# A minibinder against a helical face of a Kurthia PadR protein

The binder covered a helical surface on which isoleucine, valine and leucine side chains lay among acidic groups and a few basic ones. This surface belonged to the transcription regulator PadR N-terminal domain-containing protein from Kurthia.

Target sequence: MFVKLFILGILSKKNFHPYMILKIFERVVEIDPSFKISDGKLYYHFDSLLKKNYITAVETVALENRPDKTVYTITESGQQYLRDLIYQSFDNILLTNVQSLYIPILFLDYVKLDQVVIILDEVIVRESQRIGTIERVAEHPELTNIAHLQLIFSHASKSYDDNLTWLAQLRDSLKKHLQSTTERKKEPGTEQK

Starting binder, 91 residues: SKEEAAELVKDLLSMAKGDKKLKRRVVKILRYLGYFADDDNKEELQKALDKLQEVADAGDSDDEAFEKAAKDVQAVLEKSGAFEKYFKKLQ

Predicted starting complex, target first:
Amino acid sequence: MFVKLFILGILSKKNFHPYMILKIFERVVEIDPSFKISDGKLYYHFDSLLKKNYITAVETVALENRPDKTVYTITESGQQYLRDLIYQSFDNILLTNVQSLYIPILFLDYVKLDQVVIILDEVIVRESQRIGTIERVAEHPELTNIAHLQLIFSHASKSYDDNLTWLAQLRDSLKKHLQSTTERKKEPGTEQK
Amino acid sequence: SKEEAAELVKDLLSMAKGDKKLKRRVVKILRYLGYFADDDNKEELQKALDKLQEVADAGDSDDEAFEKAAKDVQAVLEKSGAFEKYFKKLQ
Repeated sequence: MFVKLFILGILSKKNFHPYMILKIFERVVEIDPSFKISDGKLYYHFDSLLKKNYITAVETVALENRPDKTVYTITESGQQYLRDLIYQSFDNILLTNVQSLYIPILFLDYVKLDQVVIILDEVIVRESQRIGTIERVAEHPELTNIAHLQLIFSHASKSYDDNLTWLAQLRDSLKKHLQSTTERKKEPGTEQK
Repeated sequence: SKEEAAELVKDLLSMAKGDKKLKRRVVKILRYLGYFADDDNKEELQKALDKLQEVADAGDSDDEAFEKAAKDVQAVLEKSGAFEKYFKKLQ
């Protein structure tokens, strides 16, 4: 689920208390309101990760005039779970919801990009074939005279083509990044980020 | 194009080198590309894909056998027009 992935990804970058994670998550919702969840649901997932030892307390700070604020960090098992969640997000993509990749993309530094590229290659070819199947169904003689069904098929086909193009652009961008990184490895002392 | 198809297969083989799970994923990718093959070549393509699957399942590190079988699948995909149709779909 994207909420757990987000919490783990943010804590991989820096140690935070839960309130700061909530505030950062609100910025994602500003970009795409479909990610909106209740604060209580975010804290529930946070507590679930804590119980499973994917995150752990680093310190509890009792500050004057403020409630205690515990700072958390990701554990080694949490880092492995984050990698698994990122790969699963790409494996499980549906062309009806490519926005499900928006959060995993923020944390690609934590996974092997060559594996993400090959997963995208499979997804792109698979979904290209599926679109062709949908187009053949839409052309079935029993359905061609039903205008509202043809409108649904037309909208779905155009939406899927656009999302497929976007996935191909993402795959190409990651391949270019891999080529750039490979070239930098041949020049010791120039590795960054 | 023929250059794009060759680069795709080359990249897939490079990524799958020494990795049985990735070899199986390459087989899936090439099998999905078979959707775009003309009907005249689908039986030949199926036989080539079945051979590639067998090699992927049998050898844990036999990269040379896998590459040879994958090149056979690539040749049928090229002959069948599958790559041309696939790349046209993306543009």

All structures and binding outcomes here were predicted by computation, and none came from an assay. Each trial made swaps in the working design, the best binder up to that point.

## Trial 1: p.Leu12Val, p.Lys89His, p.Leu90Tyr

Edited by p.Leu12Val, p.Lys89His and p.Leu90Tyr, the binder was predicted to bind less strongly. Its Leu12 had rested against target Ile118 and Asp121, its Lys89 had paired with target Glu135, and its Leu90 had met target Ile124 and Leu164. The variant could not be placed reliably, so the cause remained unclear.

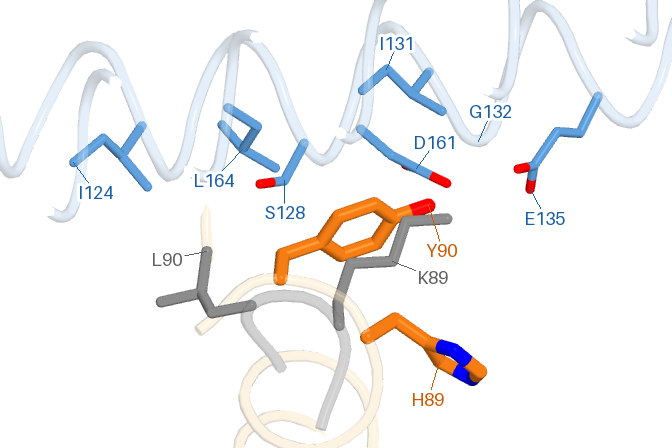
Binder swaps p.Leu90Tyr and p.Lys89His near target Ile124, Glu135 and Leu164, with old side chains gray, new ones orange and target residues blue. Throughout, dashed lines are the polar contacts of just the one model drawn; some don't hold up in repeat predictions, and the text doesn't count them.

## Trial 2: p.Tyr35Glu, p.Tyr86Met

For p.Tyr35Glu with p.Tyr86Met, predicted binding held about level. Binder position 35 kept target Gln129 but lost its hydrogen bond to target Arg136. Binder Met86 only grazed target Val125, whereas tyrosine had covered target Ile124, Val125 and Ser128. These thinner contacts did not explain the tie, and neither swap was kept.

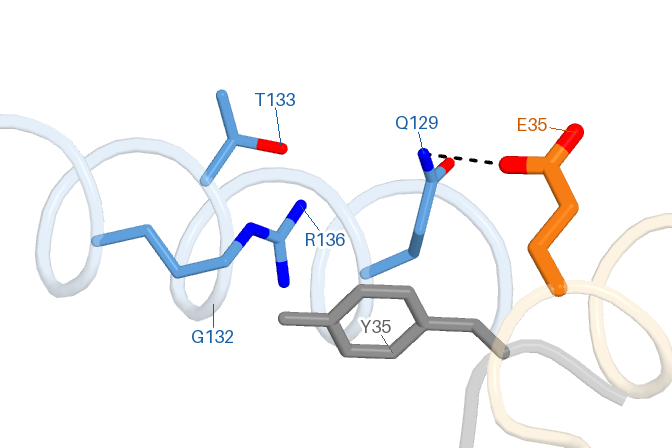
Binder swap p.Tyr35Glu near target Gln129 and Arg136.

## Trial 3: p.Glu7Asp, p.Leu33Ser

The p.Glu7Asp and p.Leu33Ser variant was modelled as a poorer binder, with no dependable placement. Binder Glu7 had hardly reached the target, while binder Leu33 had leaned on target Val125. Losing that hydrophobic pairing to a small polar serine seemed the likelier cause.

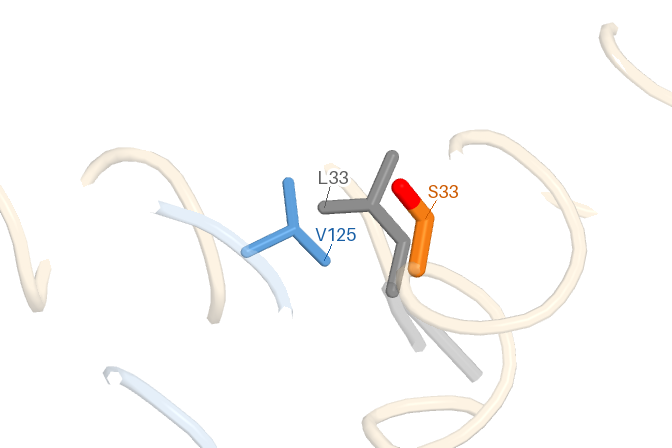
Binder swap p.Leu33Ser beside target Val125.

## Trial 4: p.Asp72Thr, p.Tyr86Phe

Calculations indicated that p.Asp72Thr with p.Tyr86Phe strongly disfavored complex formation. Binder Asp72, in helix 4, had made no lasting target contact, and no reliable complex emerged. Phenylalanine removed only the hydroxyl of binder Tyr86, but methionine had also lacked it in trial 2, so the contacts left this loss unexplained.

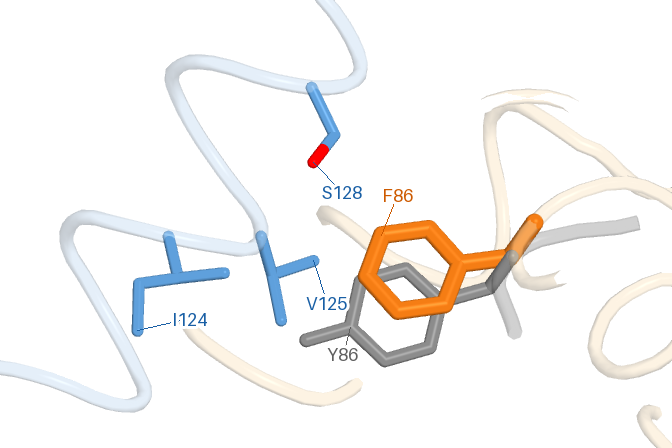
Binder swap p.Tyr86Phe, overlaid on the earlier pose, with target Ile124, Val125 and Ser128.

## Trial 5: p.Glu7Ser, p.Phe36Gln

With p.Glu7Ser and p.Phe36Gln applied, computed binding was roughly maintained. Binder Ser7 found no steady partner, and binder Gln36 only brushed target Ser128 and Gln129, where the ring had pressed on that serine. The binder's Tyr32 and Tyr35 also lost target Val125 and Arg136, respectively. These contacts appeared dispensable, but the starting binder remained the working design.

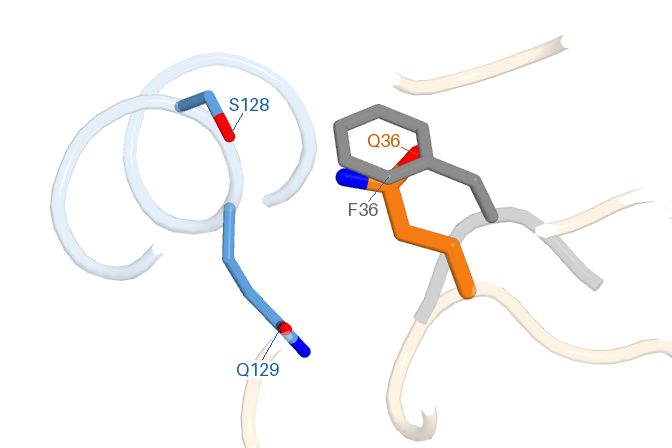
Binder swap p.Phe36Gln near target Ser128 and Gln129.

## Trial 6: p.Met15Tyr, p.Lys28Arg

Given p.Met15Tyr and p.Lys28Arg, the binder was expected to bind more strongly. In helix 1, its Tyr15 kept methionine's contacts with target Val117 and Ile118 and added target Asp114 and Leu178. In helix 2, its Arg28 formed a salt bridge with target Glu122, which lysine had merely lain against. The broader ring, the charge pair or both could have helped, and both swaps were carried forward.

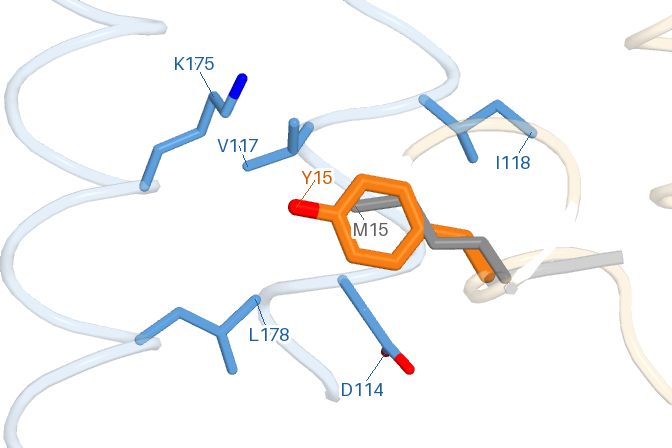
Binder swap p.Met15Tyr among target Asp114, Val117, Ile118 and Leu178.

## Trial 7: p.Leu12Phe, p.Arg25His, p.Lys89Thr

After p.Leu12Phe, p.Arg25His and p.Lys89Thr, predicted binding worsened sharply. Binder Arg25 had bridged target Asp91 and Glu122, and binder Lys89 had paired with target Glu135. Shorter, largely uncharged replacements probably gave up those bridges, though the variant's position was too uncertain to tell.

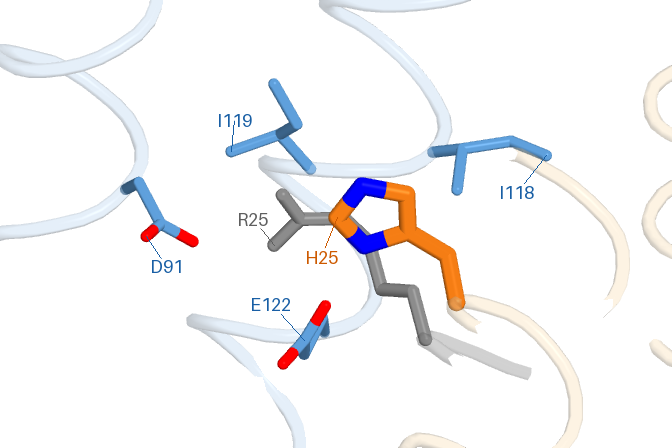
Binder swap p.Arg25His near target Asp91 and Glu122.

## Trial 8: p.Leu12Asn

Variant p.Leu12Asn behaved as an improved binder in the calculations and became the working design. Binder Leu12 had lain against target Ile118 and Asp121, whereas asparagine hydrogen-bonded to that aspartate. An amide plausibly suited the carboxylate better than a hydrocarbon did. The binder's Leu8 also gained contact with target Asp121, and its Leu22 with target Gln115.

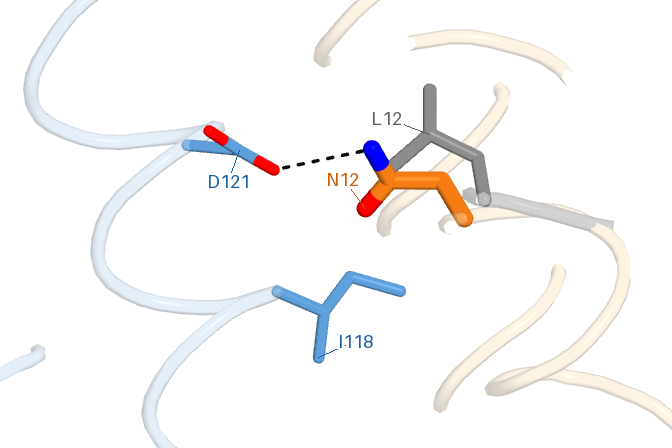
Binder swap p.Leu12Asn beside target Ile118 and Asp121.

## Trial 9: p.Asn12Leu, p.Tyr15Met

Calculations indicated that the reversions p.Asn12Leu and p.Tyr15Met greatly disfavored the complex. The binder lost its hydrogen bond and its Leu8 contact with target Asp121, along with its reach to target Asp114 and Leu178. Binder Arg28 was still present, which supported the joint value of the two helix 1 residues.

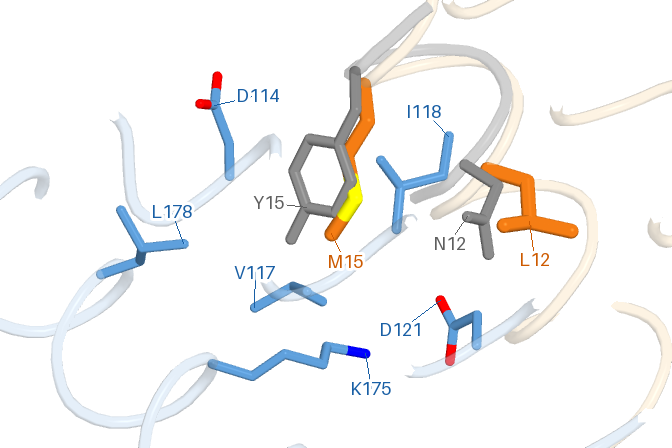
Binder swaps p.Tyr15Met and p.Asn12Leu near target Asp114, Ile118, Asp121 and Leu178.

## Trial 10: p.Glu7Gln, p.Leu8Arg

With p.Glu7Gln and p.Leu8Arg applied, modelled binding was much reduced. Binder Gln7 made no steady contact, while binder Arg8 sat close to the like charge of target Arg171. The binder shifted, and its Asn12 lost the hydrogen bond to target Asp121, plausibly because the arginines repelled each other.

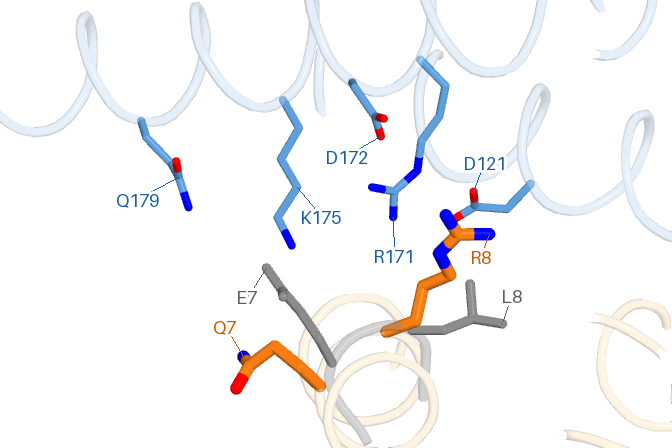
Binder swaps p.Leu8Arg and p.Glu7Gln near target Asp121, Arg171 and Lys175.

## Trial 11: p.Tyr32Asp, p.Tyr35Leu, p.Lys89Arg

Edited by p.Tyr32Asp, p.Tyr35Leu and p.Lys89Arg, the binder was predicted to bind more strongly, and all three swaps were kept. In helix 5, its Arg89 retained target Ile131 and the bridge to target Glu135, gained target Ser128, and lost a bridge that lysine had by then made to target Asp161.

Binder Asp32 only skimmed target Val125 and Arg126, where tyrosine had packed. Binder Leu35 kept target Gln129 but gave up hydrogen bonds to target Arg136 and the backbone of target Thr133. The mostly reduced contacts did not explain the gain, and no single swap could be credited.

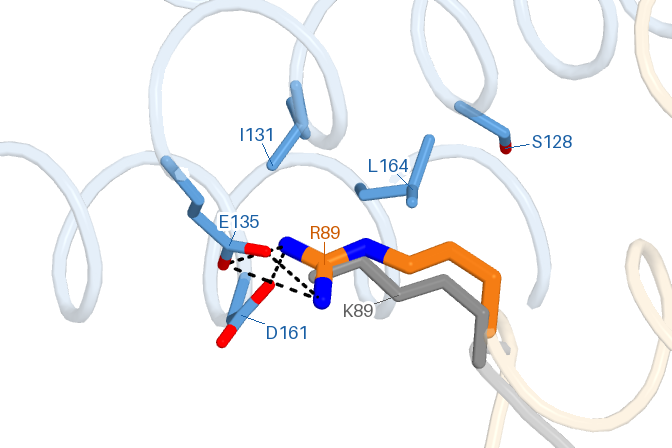
Binder swap p.Lys89Arg among target Ser128, Ile131, Glu135 and Asp161.

## Trial 12: p.Arg25Pro

For p.Arg25Pro alone, computed binding worsened greatly. The proline still touched target Ile118 but lost target Ile119 and both salt bridges, to target Asp91 and Glu122. New packing of binder Asp32 against target Arg126 did not compensate. The missing charge pairs probably mattered, although proline may also have strained helix 2.

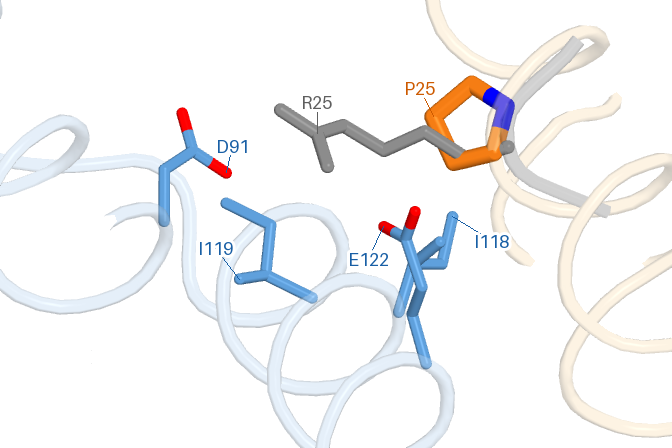
Binder swap p.Arg25Pro near target Asp91, Ile118, Ile119 and Glu122.

## Trial 13: p.Glu7His, p.Leu8Val, p.Arg28Ser

The variant with p.Glu7His, p.Leu8Val and p.Arg28Ser was modelled as a weaker binder. Neither its His7 nor its Val8 held a target contact, whereas the longer leucine had reached target Asp121. Its Ser28 traded the salt bridge with target Glu122 for a hydrogen bond. Lost reach or lost charge could each have contributed.

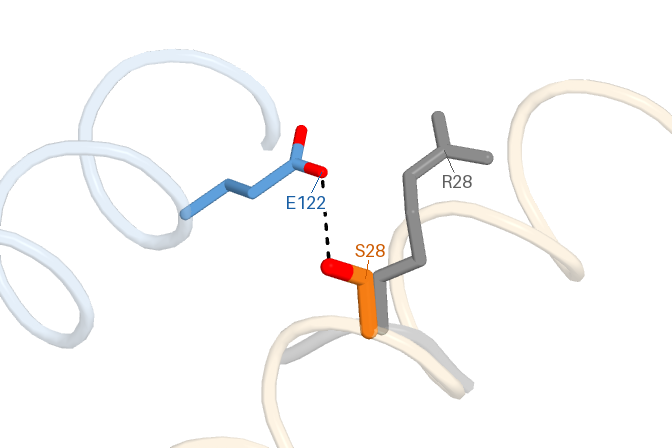
Binder swap p.Arg28Ser beside target Glu122.

## Trial 14: p.Arg25Asp, p.Leu90Met

Calculations indicated that p.Arg25Asp with p.Leu90Met heavily disfavored binding, and they gave no trustworthy arrangement. Aspartate put a negative charge where the binder had faced target Asp91 and Glu122, making repulsion likely. The effect of methionine on packing against target Ile124 and Leu164 could not be separated out.

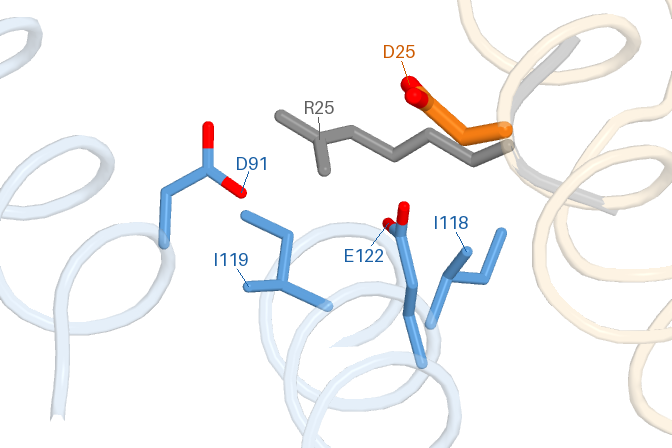
Binder swap p.Arg25Asp, overlaid on the earlier pose, with target Asp91 and Glu122.

## Trial 15: p.Leu22Ala, p.Tyr86Glu

With p.Leu22Ala and p.Tyr86Glu applied, expected binding fell steeply, and the binder's placement was uncertain. Its Leu22 had met target Gln115 and Ile118, and its Tyr86 had covered target Ile124 and Val125. Trimming one side chain and charging the other probably weakened two hydrophobic patches.

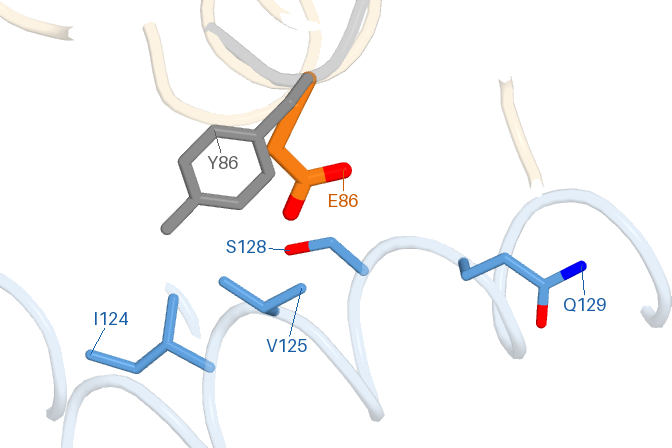
Binder swap p.Tyr86Glu, overlaid on the earlier pose, with target Ile124, Val125 and Ser128.

## Trial 16: p.Glu7Gln, p.Ser61Asn

Carrying p.Glu7Gln and p.Ser61Asn, the binder was predicted to bind about as strongly, and neither swap was adopted. Binder position 7 lost only faint contacts with target Lys175 and Gln179, and binder loop position 61 had no steady partner before or after. This tolerance of glutamine pointed to p.Leu8Arg as the likely problem in trial 10.

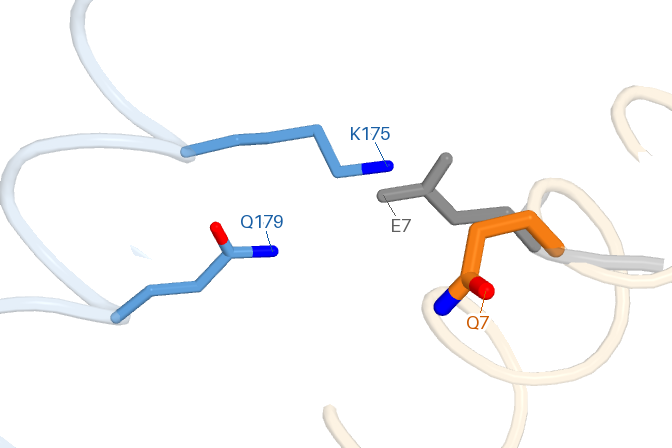
Binder swap p.Glu7Gln near target Lys175 and Gln179.

## Trial 17: p.Asp11Ala, p.Arg25Glu, p.Tyr86Arg

After p.Asp11Ala, p.Arg25Glu and p.Tyr86Arg, predicted binding worsened severely. No credible complex was found, but each swap offered a possible reason. Alanine could not keep binder Asp11's salt bridge to target Lys175, glutamate would face two target acids, and arginine would bring charge to target Ile124 and Val125.

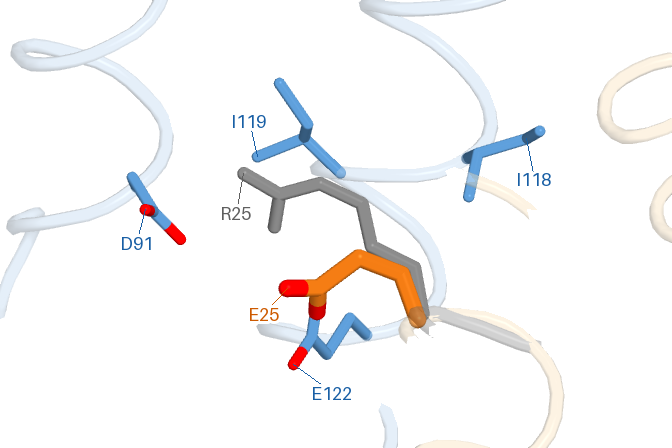
Binder swap p.Arg25Glu, overlaid on the earlier pose, with target Asp91 and Glu122.

## The resulting design and what the target favored

The best design came from trial 11 and carried p.Leu12Asn, p.Met15Tyr, p.Lys28Arg, p.Tyr32Asp, p.Tyr35Leu and p.Lys89Arg. Its predicted binding was far better than the starting binder's, and its interface was modelled with confidence.

Final sequence: SKEEAAELVKDNLSYAKGDKKLKRRVVRILRDLGLFADDDNKEELQKALDKLQEVADAGDSDDEAFEKAAKDVQAVLEKSGAFEKYFKRLQ

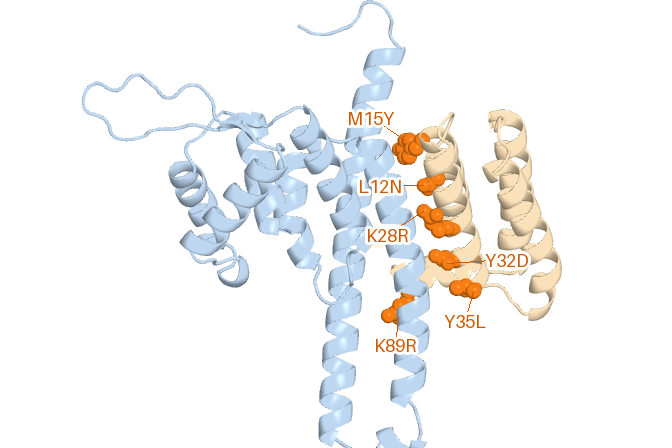
The whole final complex, with the target pale blue, the binder pale orange and side chains that differ from the start as orange spheres.

The predictions favored long, positive side chains opposite the target's acids: binder Arg25 at target Asp91 and Glu122, binder Arg28 at target Glu122, and binder Arg89 at target Glu135. Every variant that replaced binder Arg25 fared far worse. In helix 1, they favored a hydrogen-bonding Asn12 and a packing Leu8 at target Asp121, a broad Tyr15 over target Val117, Ile118 and Leu178, and an acidic Asp11 at target Lys175.

Binder Leu22, Leu33, Tyr86 and Leu90 supplied hydrophobic cover, though none was tested alone, while binder positions 7, 32, 35 and 36 appeared more tolerant. The predictions argued against proline or an acid at binder position 25, positive charge at binder position 8 near target Arg171, and, more tentatively, small or charged replacements for the side chains covering target Ile118, Ile124 and Val125.